The target was endoribonuclease YbeY from Rhodopseudomonas palustris.

Target sequence: MSQPRPGHRPDCNGADPDSNFASMTHSARPFTEVVIEADCWQAEASAEATVLRAIETAADAVDADTGGAELAVMLTDDDHIRQLNASFRGKDKPTNVLSFPAAQPEVQPDGAPRMLGDIAIAYQTVRREADDEGKPFDHHLSHLAVHGFLHLVGYDHETEEEAEEMEDAERAILARLGIPDPYAGQDRVS

Starting minibinder sequence: MSLPEKQMRALKAILYSREDVERALRAARKTASASELIDYLLEEFGGRSEEGRRLLEEIKRAVEEEMSPSERGRVHRWFFYFAEALR

The predicted pose of the binder on its target:
Amino acid sequence: MSQPRPGHRPDCNGADPDSNFASMTHSARPFTEVVIEADCWQAEASAEATVLRAIETAADAVDADTGGAELAVMLTDDDHIRQLNASFRGKDKPTNVLSFPAAQPEVQPDGAPRMLGDIAIAYQTVRREADDEGKPFDHHLSHLAVHGFLHLVGYDHETEEEAEEMEDAERAILARLGIPDPYAGQDRVS
Amino acid sequence: MSLPEKQMRALKAILYSREDVERALRAARKTASASELIDYLLEEFGGRSEEGRRLLEEIKRAVEEEMSPSERGRVHRWFFYFAEALR
Repeated sequence: MSQPRPGHRPDCNGADPDSNFASMTHSARPFTEVVIEADCWQAEASAEATVLRAIETAADAVDADTGGAELAVMLTDDDHIRQLNASFRGKDKPTNVLSFPAAQPEVQPDGAPRMLGDIAIAYQTVRREADDEGKPFDHHLSHLAVHGFLHLVGYDHETEEEAEEMEDAERAILARLGIPDPYAGQDRVS
Repeated sequence: MSLPEKQMRALKAILYSREDVERALRAARKTASASELIDYLLEEFGGRSEEGRRLLEEIKRAVEEEMSPSERGRVHRWFFYFAEALR
């Protein structure tokens, strides 16, 4: 037999712990790299932890298999994201979050990580939006990280049905984080 | 000039047609590293623009001499993203 079956381990050992079931749930999470690209993020010492928790919670909630996958979150500024928005969407203005799904490679090297893609989040726009709506900064940052992650796993909002499905997922994930419904004021993250 | 600006400017300097962009996108999907992709771009399109060649050579030097594996991976992905934006 050239490859052992995954579920056929010698479980006749007398040390079959009761916690095996609970440990299986955390393996579905992607590896997330947070890259601080702009000094303005120094004002938010907990930003990396906030993003990581938001994405882990989102990954636990979606059906997509993200275990063993990787993604990167670039914490950047309005100037940089404006250039990206102009290049990618043809809009020469800042935005709060952009998502870049990774290419599907034609040849996948054995052992290479599966890349979901990249998310870019702009500090000044997030700060301004949080202030304007009277939200804690970390609540708004969490929402944008979830929104960006859902794009990487295939959610979209080009149609009304798609938008409703994505917003419902966002509400459910944010509720797990203890964050109030961001759409109660009928504003939409874009 | 920031790295993303160098990447986009280099691509604009060497990719002149939709067919050029599609070839670059295909190369991004077939290569495993930023260095491999840059070598392809230099070989196939580098003769078109001295500025484009210079920028690609500068990026390659940084990739090979100054970057971590994760930073190199990002450079490779961002070439794909920018080429896709030129579509």

All structures and binding effects here were computed, not measured, and may be mistaken.

The first trial swapped S to H at position 70, in binder helix 5, where serine hydrogen-bonded to the target's E33. The variant's affinity was estimated to be close to that of the starting design, which remained the current lead. Histidine rested against target F31 and E33, apparently an even trade for the hydrogen bond.

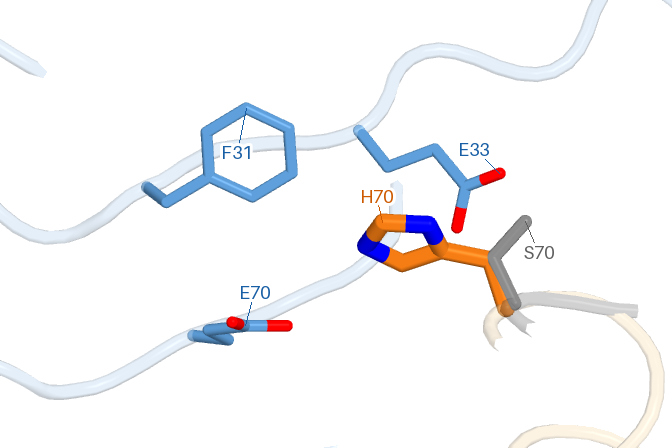
S (gray) to H (orange) at position 70, with target F31, E33 and E70 in blue. The close-ups each come from a single predicted structure, whose polar contacts are dashed; only those that persist from model to model count as bonds in the text.

Next came K to R at position 30, F to A at 80 and A to R at 85, which had touched target E106, A103 and F88, respectively. In silico, affinity probably declined. R30 gained a salt bridge to E106 and R85 a hydrogen bond to the F88 backbone, but A80 lost hold of A103. No single swap could be blamed.

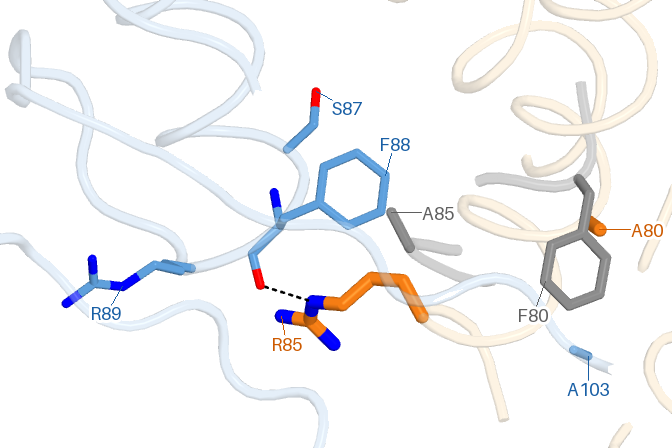
A to R at position 85 and F to A at 80, near target S87, F88, R89 and A103.

The third trial swapped W to F at position 78, where helix 5 met target M74, L84, F100 and D118. This was predicted to strengthen binding, and the variant became the current lead. Phenylalanine kept all four neighbors, suggesting that this largely hydrophobic pocket accommodated a single ring more comfortably than the bulkier indole.

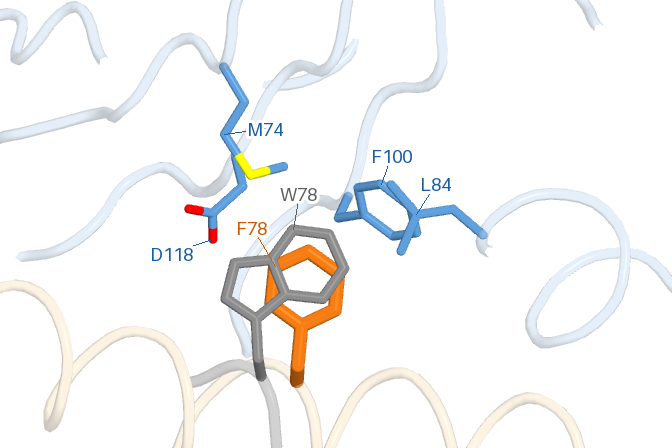
W to F at position 78, among target M74, L84, F100 and D118.

To that design were added K to R at position 30, A to E at 62 and F to G at 80. K30 had touched target E106 and F80 target A103, while A62 had no steady partner. Predicted affinity improved, and all three swaps were carried forward. None of the new residues held a lasting target contact, so the contacts left the gain unexplained.

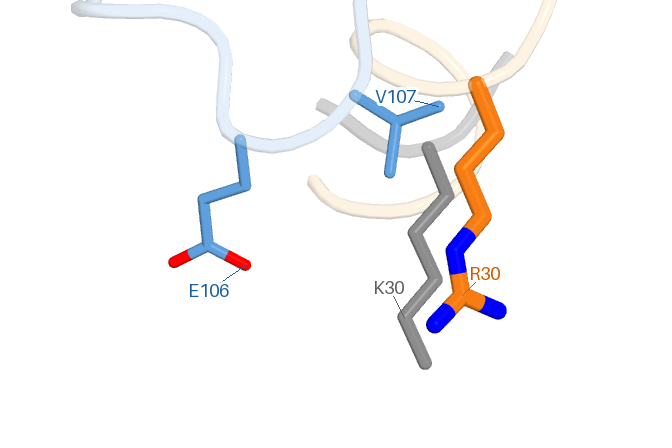
K to R at position 30, beside target E106 and V107.

The next trial combined S to H at position 70, F to N at 78 and A to S at 85, altering residues at target E33, the hydrophobic pocket and F88. The binder's modelled hold was far weaker. H70 and S85 kept their partners, but N78 only grazed L84. A small polar side chain probably left the pocket underfilled.

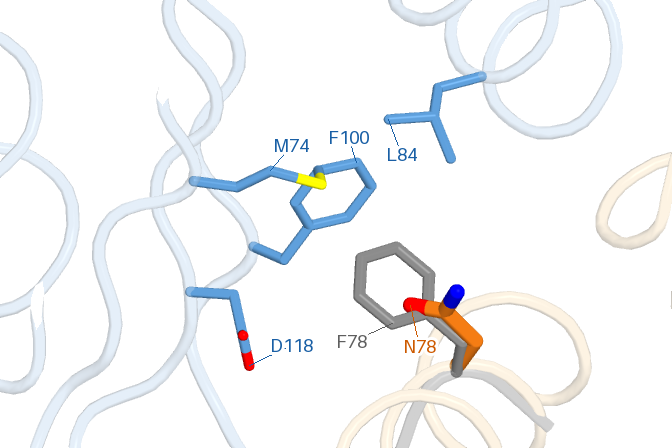
F to N at position 78, with target M74, L84, F100 and D118.

Then came P to V at position 4, S to D at 70 and R to T at 74. P4 had touched target L84, S70 had bonded to E33, and R74 had paired with E37 while lying against M74. Affinity was estimated to be far below the current lead's. V4 still reached L84, but T74 lost the salt bridge and D70 put negative charge beside E33, both plausibly costly on this acidic surface.

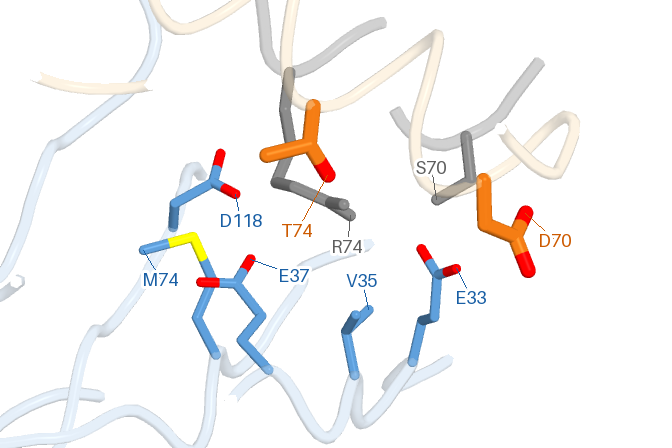
R to T at position 74 and S to D at 70, with target E33, E37 and M74.

The seventh trial swapped Y to R at position 81. This helix 5 tyrosine lay against target F88, F100, A102 and D118, hydrogen-bonding to the F100 and D118 backbones and the D118 side chain. Computed affinity declined sharply. Arginine formed a salt bridge with D118 and bonded to the F100 and P101 backbones, but lost A102 and the D118 backbone bond. Charge pairing apparently could not replace the fit of the ring and its hydroxyl.

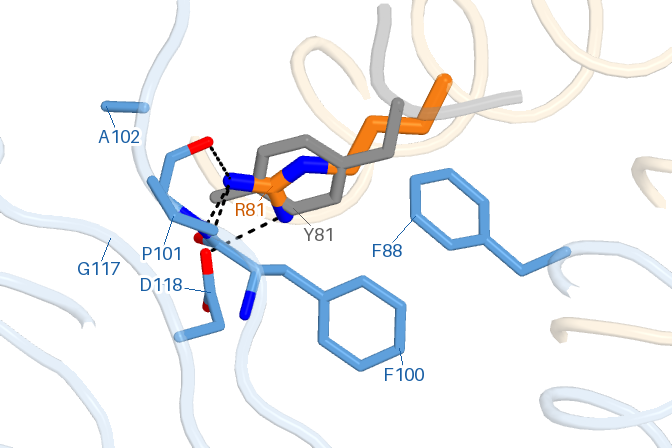
Y to R at position 81, among target F88, F100, P101, A102 and D118.

Another trial joined P to S at position 4, S to Y at 70 and R to I at 77. The first two had contacted target L84 and E33, while R77 lay against M115 and formed a salt bridge with D118. The swaps were predicted to weaken binding greatly. No reliable bound arrangement emerged, so the removed salt bridge was only a suspect.

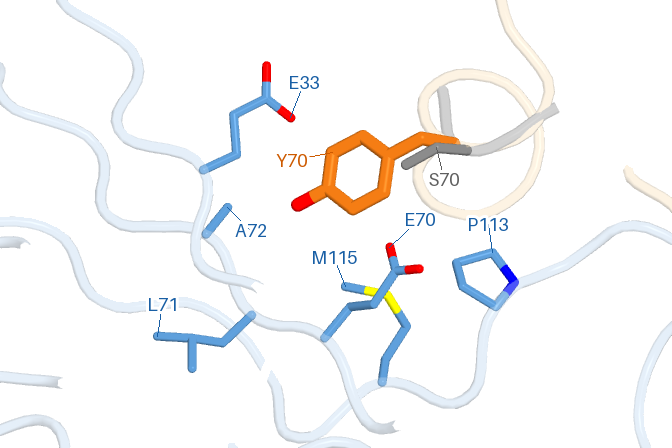
S to Y at position 70, with the old binder laid onto the new pose near target E33, A72 and M115.

Next were M to K at position 8, Y to P at 16 and F to W at 78. M8, in helix 1, had touched target S87, the loop residue Y16 had no steady partner, and F78 occupied the pocket. Expected affinity was reduced. K8 hydrogen-bonded to S87 and W78 additionally reached target F88. Tryptophan's bulk may have hurt, though proline could also have strained the loop.

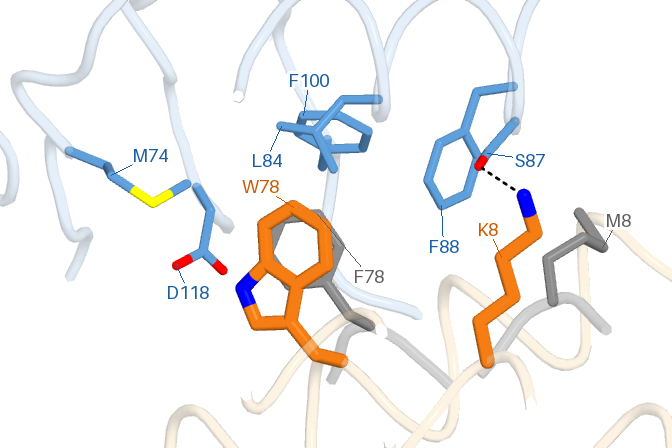
F to W at position 78 and M to K at 8, with target M74, L84, S87 and F88.

The tenth trial swapped L to I at position 3, F to W at 78 and F to M at 82. L3 had no regular contact, F78 sat in the pocket, and F82 touched target S87 and F88. The computed hold was much weaker. W78 again reached F88, M82 lost S87, and the binder's R74 left target M74. Crowding by tryptophan was plausible but not isolated.

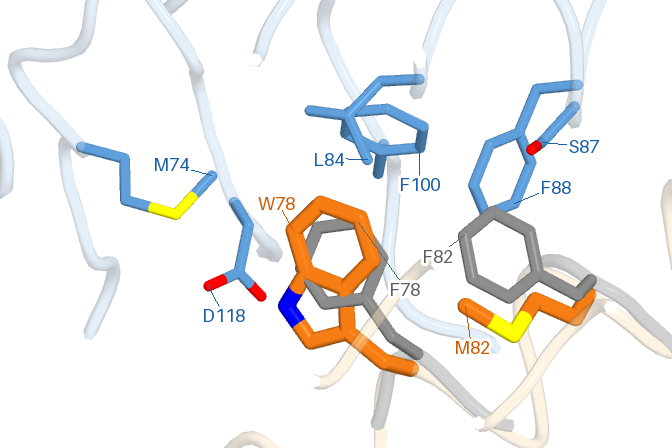
F to W at position 78 and F to M at 82, with target M74, L84, S87 and F88.

A single swap followed, R to Y at position 77, replacing the partner of target M115 and D118. Affinity was estimated to be far lower than the current lead's. The binder could not be placed with confidence, perhaps because a neutral ring could not supply the salt bridge.

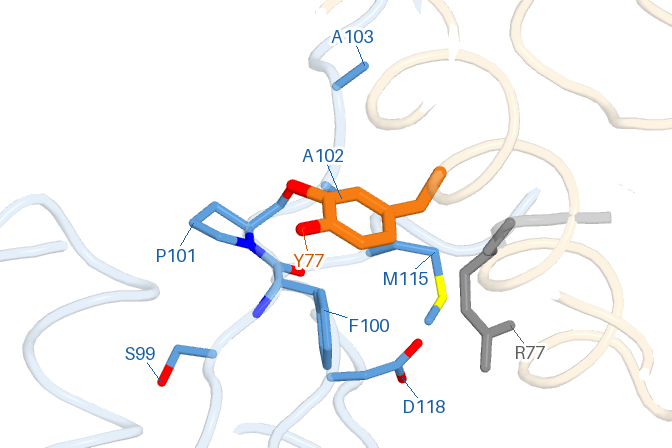
R to Y at position 77, near target F100, M115 and D118.

The next trial made S to T at position 2, R to E at 18 and Y to R at 81. S2 had bonded to target Q83, R18 had no steady partner, and Y81 spanned F88, F100, A102 and D118. In silico, affinity fell steeply. T2 kept its bond and E18 stayed unengaged, while R81 lost A102 and D118. Given its effect alone, the tyrosine swap was the likely cause.

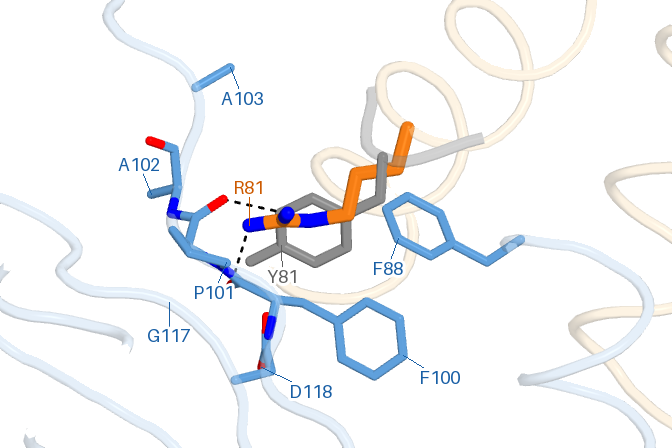
Y to R at position 81, with target F88, F100, P101, A102 and D118.

Then R to M at position 77 changed the residue facing target M115 and D118. This was predicted to weaken binding severely, and the binder's placement became uncertain. Methionine is long and flexible like arginine but uncharged, which pointed to the charged tip as the important part.

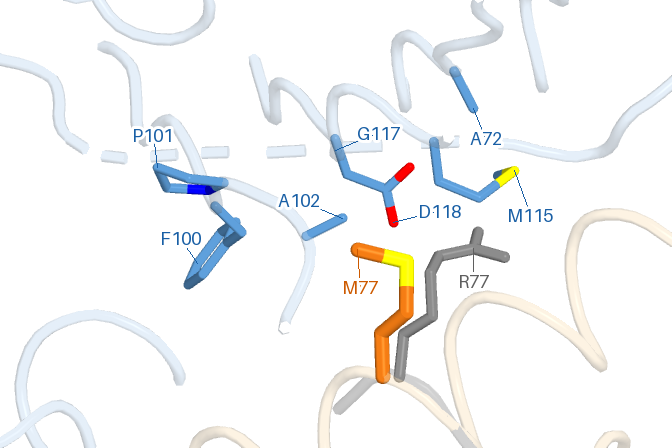
R to M at position 77, near target M115, G117 and D118.

Another trial combined M to G at position 8 with D to R at 39 and Y to F at 40, both in helix 3. Only M8 had a steady contact, with target S87. Predicted affinity was essentially unchanged, and the current lead stayed. None of the new residues engaged the target. Either the S87 contact mattered little, or gains such as a salt bridge from binder R26 to target E106 offset its loss.

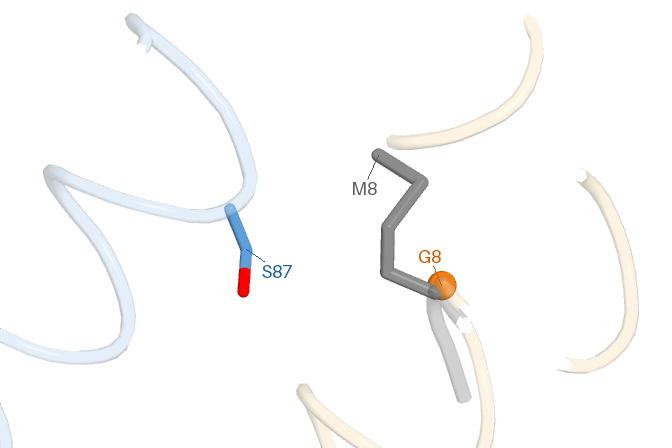
M to G at position 8, beside target S87.

Next came S to I at position 70, F to W at 78 and Y to R at 81, altering the contacts with target E33, the pocket and the surface around F100 and D118. The modelled hold was far weaker. There was no dependable pose to interpret, though earlier single swaps had favored both F78 and Y81.

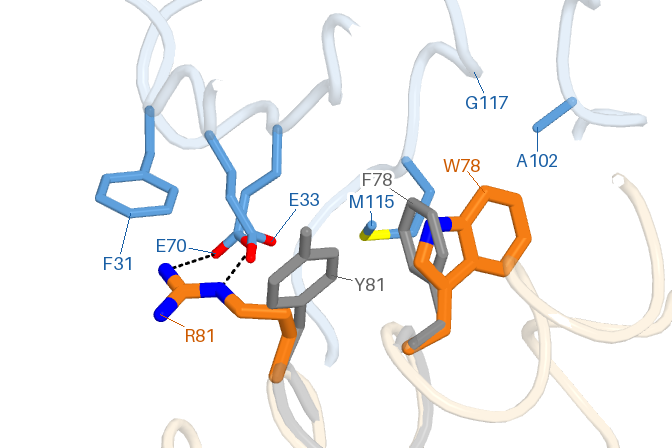
Y to R at position 81 and F to W at 78, with the old binder laid onto the new pose near target E33, A102 and M115.

The sixteenth trial swapped R to L at position 29, S to M at 70 and F to M at 82. R29, in helix 2, had touched target A103, S70 had bonded to E33, and F82 had met S87 and F88. Affinity was estimated to be higher, and this variant became the current lead. L29 kept A103, M70 lay along the target strand at E33 and V35, and M82 kept F88, which binder F78 now also reached. Better nonpolar packing may have helped, but no swap could be credited alone.

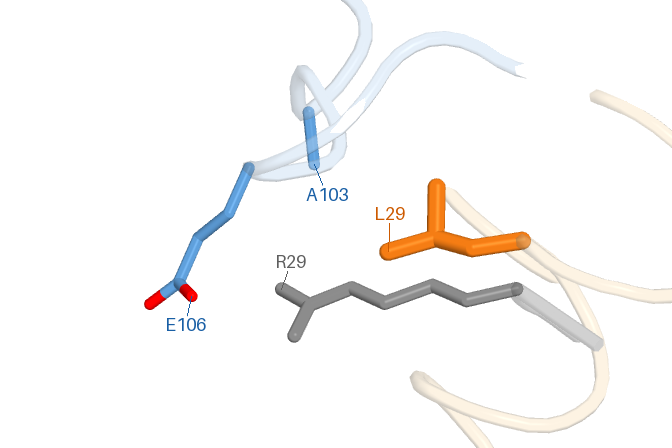
R to L at position 29, beside target A103 and E106.

That design then received R to E at position 26, M to R at 70 and F to W at 78. R26 had no steady partner, M70 covered target E33 and V35, and F78 touched L84, F88, F100 and D118. Computed affinity declined greatly. The binder shifted, with R70 leaving V35 and pairing with target E70, W78 adding M74, and R74 trading E37 for E33. The larger side chains may have displaced helix 5.

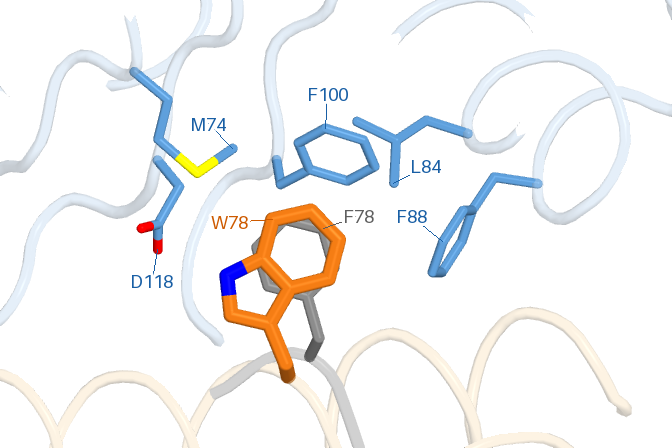
F to W at position 78, among target M74, L84, F88, F100 and D118.

Another trial swapped E to F at position 84, where glutamate had only brushed target A103. This was predicted to weaken binding greatly. Phenylalanine found no stable partner, and the contacts did not explain so large a loss.

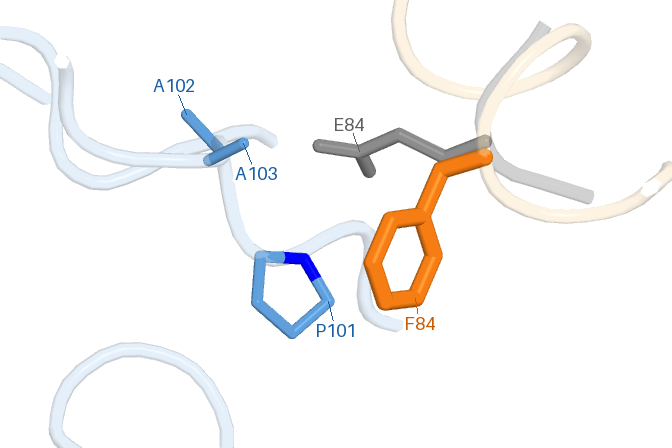
E to F at position 84, near target P101, A102 and A103.

The best design came from the sixteenth trial and was predicted to bind far better than the start, with a confidently modelled interface. It carried R to L at position 29, K to R at 30, A to E at 62, S to M at 70, W to F at 78, F to G at 80 and F to M at 82.

Final sequence: MSLPEKQMRALKAILYSREDVERALRAALRTASASELIDYLLEEFGGRSEEGRRLLEEIKREVEEEMSPMERGRVHRFFGYMAEALR

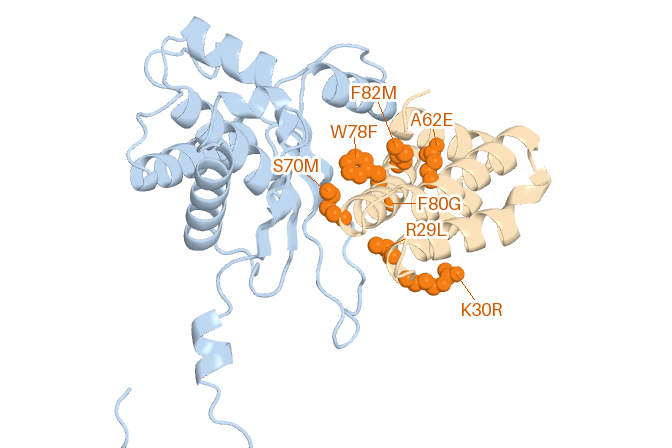
The final complex, with the target pale blue, the binder pale orange and side chains that differ from the start as orange spheres.

The predictions favored an interface carried by binder helix 5. The clearest preferences were arginine at 77 to pair with target D118, phenylalanine at 78 against L84, F88 and F100, and tyrosine at 81 to combine ring packing with hydrogen bonds to D118. Grouped swaps gave weaker support for arginine at 74 near target E37, methionines at 70 and 82, and leucine at 29. The predictions disfavored tyrosine or methionine at 77, tryptophan at 78, arginine at 81 and phenylalanine at 84, and, less certainly, a small polar residue at 78 or an acid at 70 beside target E33.